# Tuning a nanobody against a bacterial BLUF domain

A tyrosine sits on a β-strand of this target, a bacterial BLUF domain-containing protein, beside a patch of aliphatic side chains and phenylalanines bordered by a histidine, an arginine and a lysine. The binder facing it is a 113-residue nanobody.

Target: MHHIIYLSLAVKPFTSEQLEKLLAVARRRNTELAITGILFYGNERFLQVLEGEEEAVRAVYASIKRDPRHQNIITYANKPITQRAFTLP

Starting nanobody: QVQLQESGGGLVQPGGSLRLSCAASGTSSGELLMGWYRQAPGKERELVASILFFGYTQYAESVEGRFTISRDNVKNTLYLQMNSLKPEDTAMYYCRDDMTDSWGQGTQVTVSS

Predicted structure:
């Protein structure tokens, strides 16, 4: 079991519609990969927690870091954990 | 915009303890990611400790085991308990809300014999 926590700055403000689409895609992906966590957006910043198997979490984070819609990504944690803190994808 | 007010700094002898407080007011982001930073004369401001809304904490290696970050959600107050203080801990200490990039004015901590 592994987690990644990061903060990033959106390149442009997301609209409510863009956020809903982002969340729908993320929840589908996370469900398929058994990833749980949470995503916040405010003040043009994303704060996200990803929990799951190391390979899956790392692969998703690599894709997140390549996404051109945000920048200035700061990793607060990237390490093994003993149990999940969140139950929802 | 959240407003942050630090307090609790002062002069203390090596080995002593202080508890810093940071009161939050105004428009809030829910205090999702808060931290204490410090800046010594001639140095860049550095992260000392962070706390996330679900209780995850992270510390700079230089303070781990000696400092404890916590918060009181009822009072909207962030704390930094500093034990076993060293002269190297002398700095201006700042509270920050990382989600809003909001800073307090700072409180001076001086560790001197």
């Amino acid at each position: 079991m592994h987690h990644i926590i990061y903060l990033s700055l959106a390149v442009k403000p997301f609209t409510s519609e863009q956020l809903e689409k982002l969340l729908a895609v993320a929840r589908r992906r996370n469900t398929e990969l058994a990833i749980t966590g949470i995503l916040f957006y405010g003040n043009e910043r994303f704060l996200q927690v990803l929990e799951g198997e190391e390979e899956a979490v790392r692969a998703v984070y690599a894709s997140i870091k390549r996404d051109p819609r945000h920048q200035n990504i700061i990793t607060y944690a990237n390490k093994p954990i003993t149990q999940r803190a969140f139950t929802l994808p | 915009q959240v407003q942050l007010q630090e307090s609790g700094g002062g002069l203390v002898q090596p080995g002593g303890s202080l508890r810093l407080s940071c009161a939050a007011s105004g428009t809030s982001s829910g205090e999702l990611l808060m931290g204490w930073y410090r800046q010594a004369p001639g140095k860049e401001r550095e992260l000392v400790a962070s706390i996330l809304f679900f209780g995850y904490t992270q510390y700079a290696e230089s303070v781990e085991g000696r400092f404890t970050i916590s918060r009181d959600n009822v009072k909207n107050t962030l704390y930094l308990q500093m034990n076993s203080l060293k002269p190297e801990d002398t700095a201006m200490y700042y509270c920050r809300d990382d989600m809003t990039d909001s800073w307090g004015q700072g409180t001076q901590v001086t560790v001197s014999s």

All the structures and outcomes here are model predictions, and none has been checked by experiment. Numbering runs sequentially along each chain, without an antibody scheme.

At the start, the binder's CDR2 lies across target I5, V49 and F86, CDR1 meets target F40, L47 and Y76, and CDR3 reaches target R45. Each design is built on and compared with the best one so far, called the reference. Mutations are always in the binder.

## Design 1: L52I

L52, in CDR2, rests against target I5. With isoleucine there, the nanobody is a poorer predicted binder, so leucine stays.

I52 still touches I5, binder F53 adds target V49, and binder Q58 hydrogen-bonds to target K79. These gains don't explain the decline, though branching next to the backbone may fit this spot badly.

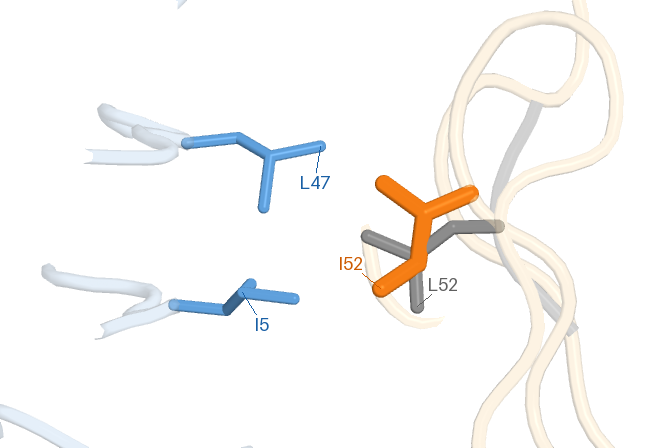
L52I near target I5 and L47, with the old side chain gray, the new one orange and target residues blue. Throughout, dashed lines are the polar contacts of just the one model drawn; the discussion ignores those that don't recur across predictions.

## Design 2: F54G

The ring of F54, in CDR2, covers target V49, A85 and F86. Removing it is predicted to be deleterious, and the reference stands.

The model can no longer place the nanobody reliably. Glycine probably leaves this hydrophobic patch uncovered and may loosen the loop too.

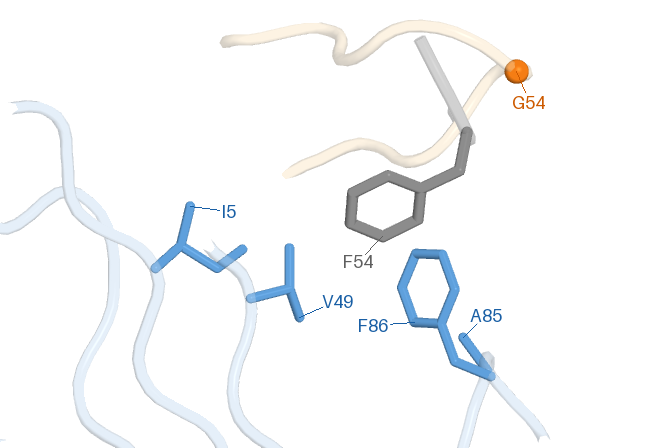
F54G beside target I5, V49, A85 and F86.

## Design 3: F53I, Y56R, D101Y

In CDR2, F53 contacts target I38, F40 and F86, and Y56 lies against target H3, I5, A77 and K79. D101, in CDR3, grazes target R45. The triple mutant is less likely to bind, by the model, and is dropped.

I53 touches target F40 and L47, R56 only brushes the surface, and Y101 meets target N72. Binder E64 gains a salt bridge to target K79, but binder L33 and L52 lose target L47 and I5, respectively. Giving up two aromatic rings in CDR2 is a plausible cause, although no mutation is isolated.

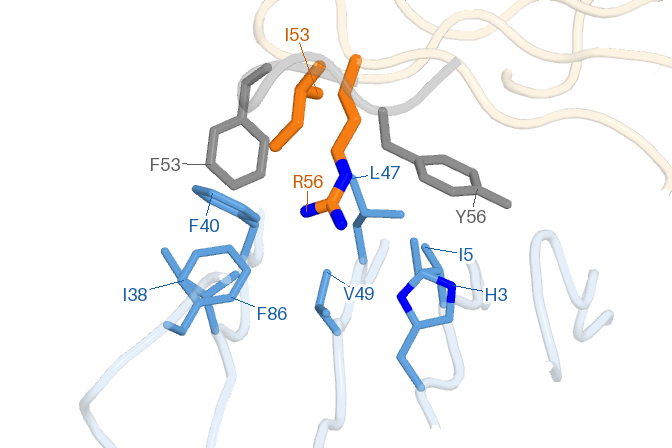
Y56R and F53I among target H3, I5, I38, F40, L47, V49 and F86.

## Design 4: L33M

L33, in CDR1, sits against target L47 and Y76. Methionine makes a poorer predicted binder and is not kept.

M33 holds both contacts and adds target L7, while binder D101 forms a salt bridge with target R45. The contacts don't account for the result; perhaps the more flexible chain costs more to hold in place.

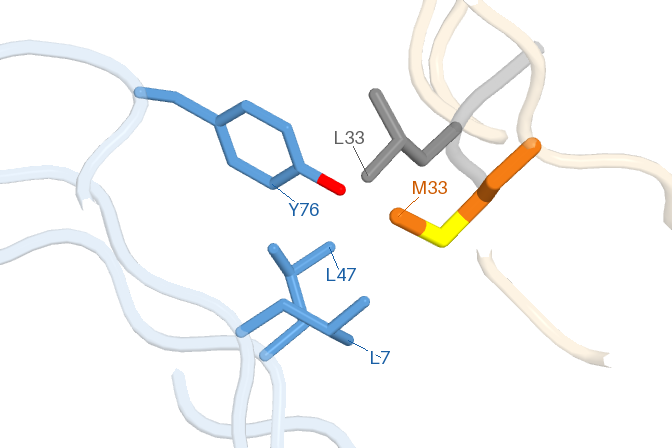
L33M next to target L7, L47 and Y76.

## Design 5: L33K, Y56F, T100Y

L33 touches target L47 and Y76, Y56 covers target H3, I5, A77 and K79, and CDR3's T100 skims target N43. Together, the mutations are predicted to be strongly deleterious, leaving the reference unchanged.

No dependable binding geometry emerges. Lysine's charge in a hydrophobic spot is a reasonable suspect, but the missing hydroxyl at 56 or the bulk at 100 could also matter.

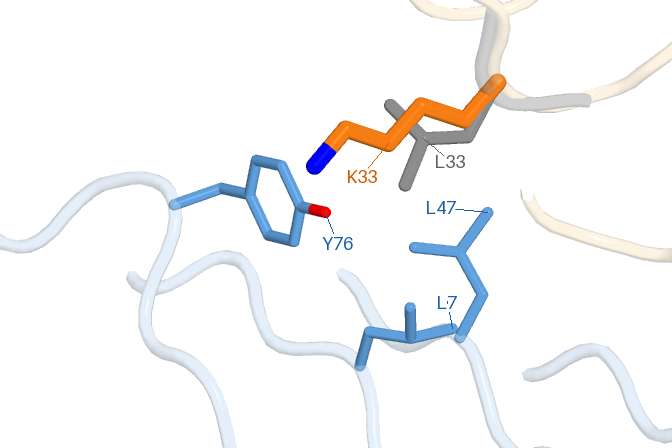
L33K near target L7, L47 and Y76, with the variant laid onto the earlier design's pose.

## Design 6: Y56G

Y56 spans target H3, I5, A77 and K79. By the model, the glycine version is much less likely to bind, so tyrosine stays.

The nanobody's placement becomes uncertain. This single change suggests that the ring anchors CDR2 across the target's strands, though added backbone freedom may contribute.

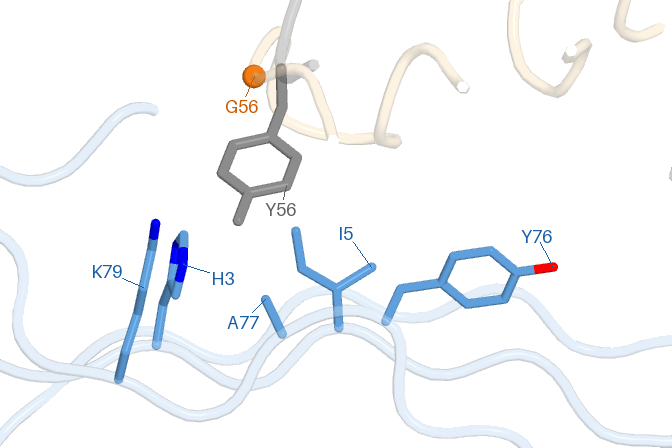
Y56G near target H3, I5, Y76, A77 and K79, with the variant laid onto the earlier design's pose.

## Design 7: Q58H

Q58, in CDR2, makes only glancing contact with target Y76. Histidine gives a better predicted binder, which becomes the reference.

H58 leans on Y76 and hydrogen-bonds to its backbone. A compact polar ring can do both at once, which probably explains the gain.

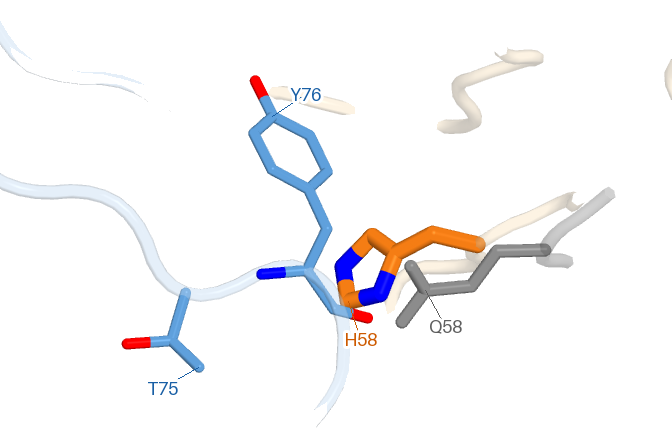
Q58H beside target T75 and Y76.

## Design 8: Y56I

Y56 lies over target H3, I5, A77 and K79. Isoleucine here is predicted to be strongly deleterious and is discarded.

The model finds no trustworthy arrangement for the complex. Hydrophobicity alone seems insufficient, as a short, branched chain lacks tyrosine's reach and flat face.

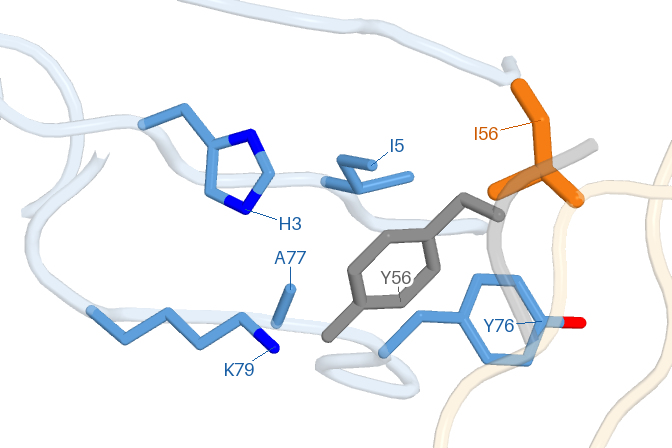
Y56I with target H3, I5, Y76, A77 and K79.

## Design 9: Y56E

This mutation puts an acid in place of the ring that meets target H3, I5, A77 and K79. The result is a much poorer predicted binder, and the reference holds.

E56 just brushes target I5 and forms no salt bridge with K79. The nanobody shifts, making some new contacts while binder L33 loses target Y76 and binder F53 loses target I38 and F86. As with glycine and isoleucine, the missing ring is the likely problem.

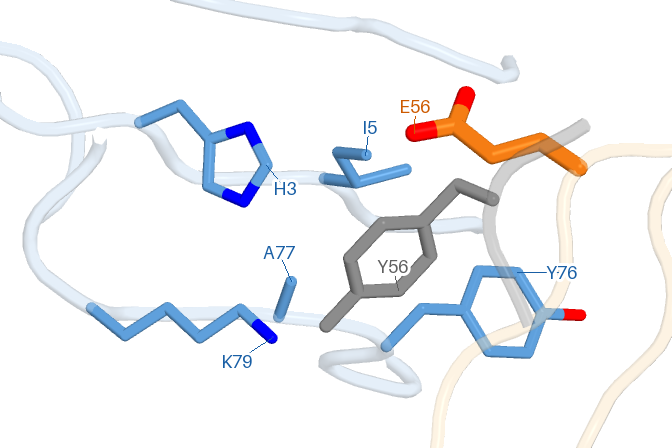
Y56E with target H3, I5, Y76, A77 and K79.

## Design 10: L33R, T100Y, D101Y

In the current reference, L33 contacts target L7, L47 and Y76, T100 grazes target N43, and D101 forms a salt bridge with target R45. The model rates this combination much less likely to bind, and it is set aside.

The complex has no reliable placement. As in design 5, a positive charge at 33 comes with T100Y, so their effects can't be separated, and D101Y also removes an acid.

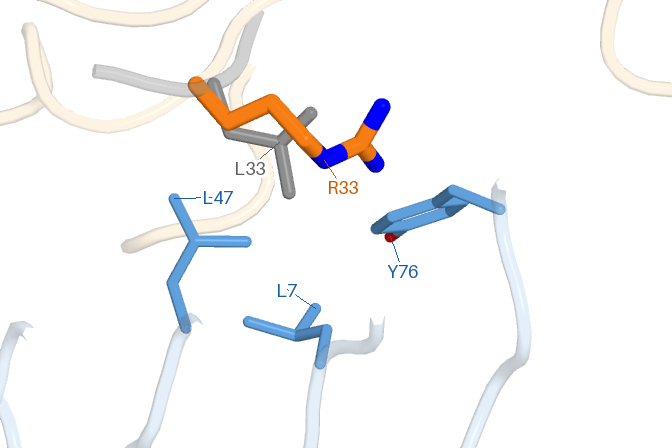
L33R beside target L7, L47 and Y76.

## Design 11: L32E, H58W, R96K

L32, in CDR1, touches target F40, H58 rests on target Y76 and bonds to its backbone, and CDR3's R96 lies near the like-charged target R45. This set is predicted to be strongly deleterious, so none of it carries forward.

E32 still meets F40, W58 spreads over target I5, Y76 and A77 without the backbone bond, and K96 has no steady partner. Despite some gains elsewhere, binder F53 loses target F40 and F86. An acid against a phenylalanine, or tryptophan's bulk, could be responsible.

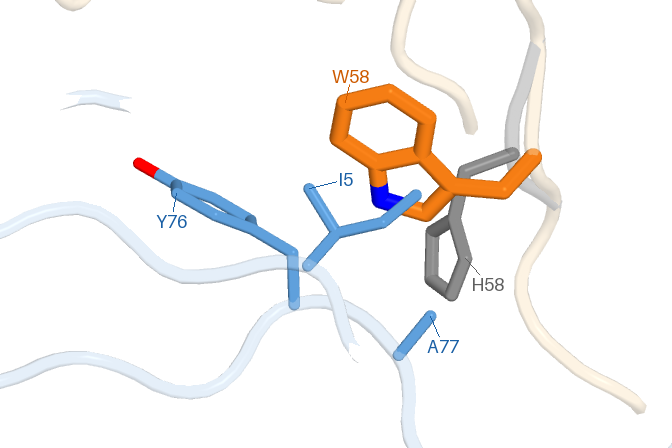
H58W near target I5, Y76 and A77, with the old binder laid onto the new pose.

## Design 12: L52M

L52 sits against target I5. Methionine is predicted to be neutral, and the reference keeps leucine.

M52 touches target I5 and Y76, and the backbone of binder M99 hydrogen-bonds to target N43. Unlike isoleucine, leucine and methionine have no branch at the β-carbon, which may be what this position prefers.

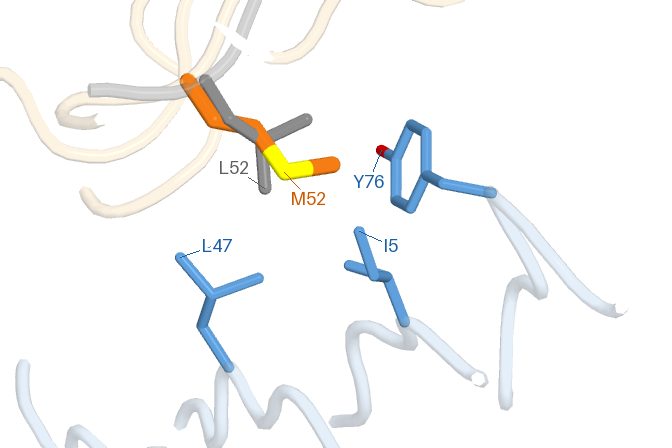
L52M among target I5, L47 and Y76.

## Design 13: F54Y

F54 covers target V49, A85 and F86. Adding a hydroxyl makes the nanobody more likely to bind, by the model, and this design becomes the reference.

Y54 keeps the same partners, so the ring presumably does the same job. No new hydrogen bond to the target appears, and the contacts leave the gain unexplained.

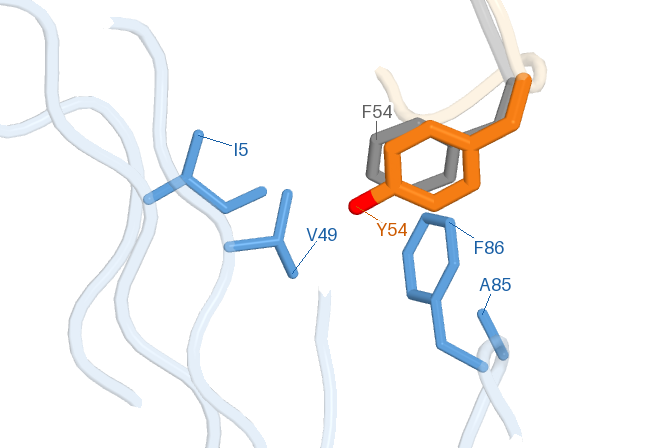
F54Y beside target I5, V49, A85 and F86.

## Design 14: D101R

D101 forms a salt bridge with target R45. Reversing its charge yields a much poorer predicted binder, so aspartate stays.

R101 lies against R45, bringing positive charges together, and binder H58 no longer rests on target Y76. Repulsion in place of attraction is the likely cause.

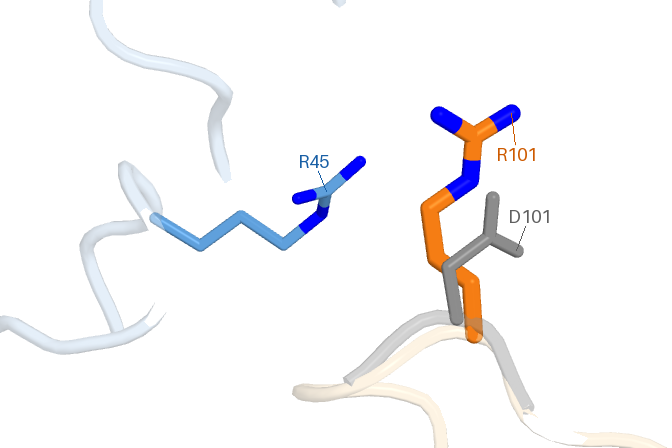
D101R next to target R45.

## Design 15: Y54V

Y54 lies across target V49, A85 and F86. Valine is predicted to be strongly deleterious and is not adopted.

V54 reaches only F86, although binder L52 picks up target L47. Taken with the glycine result, this suggests the patch needs a large side chain to cover it.

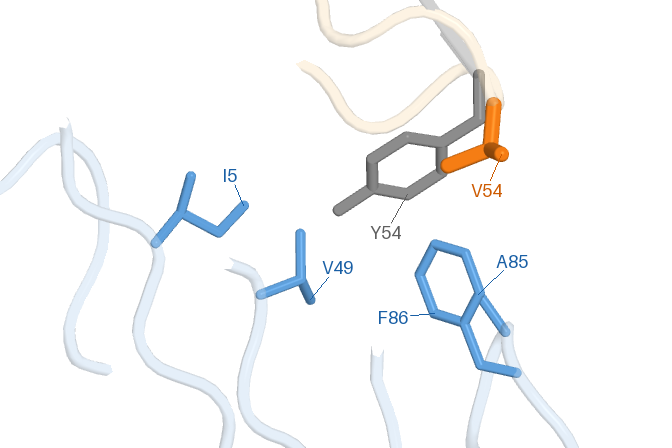
Y54V with target I5, V49, A85 and F86.

## Design 16: G30R, H58E, D98A

G30, in CDR1, has no steady target contact. H58 rests on target Y76 and bonds to its backbone, and CDR3's D98 also hydrogen-bonds to Y76. The combination is predicted to be beneficial, and all three mutations enter the reference.

E58 touches target A77 and forms a salt bridge with target K79. R30 skims target F40, and A98 lightly meets target L7, R45 and Y76. Binder Y56 gains a hydrogen bond to target H3, while binder L33 loses target L7 and binder D101 loses its bridge to R45. The new charge pair is an appealing explanation, but no variant isolates it.

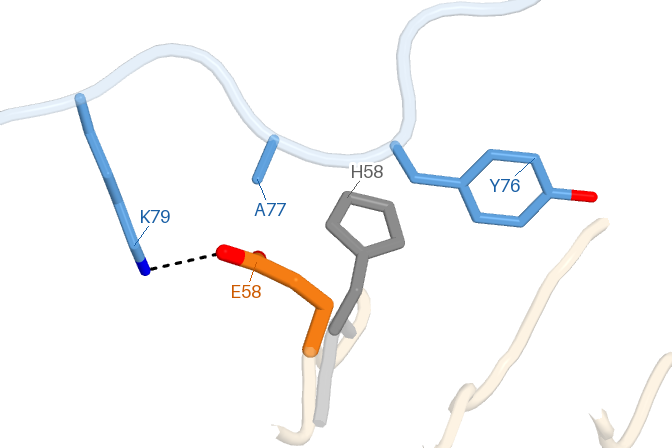
H58E beside target Y76, A77 and K79.

## Design 17: Y54V

In the updated reference, Y54 still covers target V49, A85 and F86. With valine, the nanobody is much less likely to bind, by the model, so tyrosine remains.

V54 again touches only F86. Binder Y56 trades target A77 and its bond to target H3 for target A85 and a bond to target E51. The need for a ring at 54 appears to hold in both backgrounds.

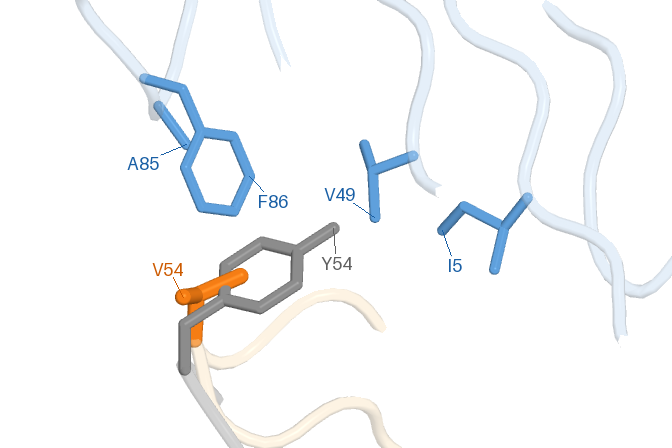
Y54V in this background, with target I5, V49, A85 and F86.

## What this target wants

The best overall is design 16, a far better predicted binder than the start, with a confidently modelled interface. Its net mutations are G30R, F54Y, Q58E and D98A.

Final nanobody: QVQLQESGGGLVQPGGSLRLSCAASGTSSRELLMGWYRQAPGKERELVASILFYGYTEYAESVEGRFTISRDNVKNTLYLQMNSLKPEDTAMYYCRDAMTDSWGQGTQVTVSS

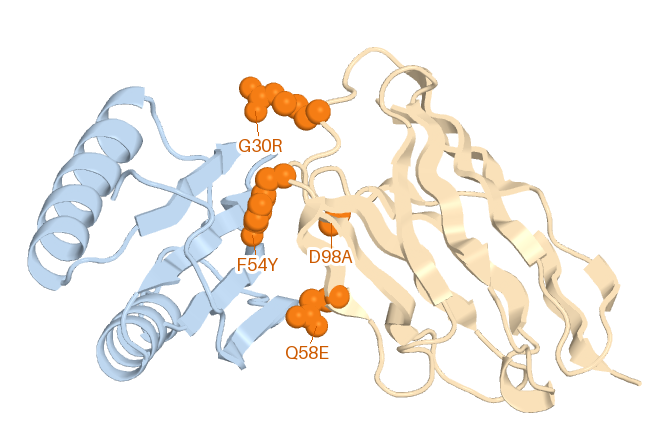
The final complex, with the target pale blue, the binder pale orange and side chains that differ from the start as orange spheres.

The predictions favor an aromatic CDR2. The clearest cases are binder Y54 over target V49, A85 and F86, and binder Y56 over target H3, I5 and A77. Binder F53 covers target I38, F40 and F86, though it is never mutated alone.

Around these rings, the model favors leucine at binder 33, against target L47 and Y76, and leucine or methionine at 52, against target I5. Binder L32 and M99 also meet target L47, while binder Y37, L47 and S50 surround target Y76. Position 58 suits a polar residue with a partner: histidine for the target's Y76 backbone or, in combination, glutamate for its K79.

The predictions argue against giving up the rings at binder 54 and 56, against isoleucine at 52, and against arginine at 101, facing target R45. Charges at binder 32 and 33 also look risky, though that evidence comes only from combined mutations.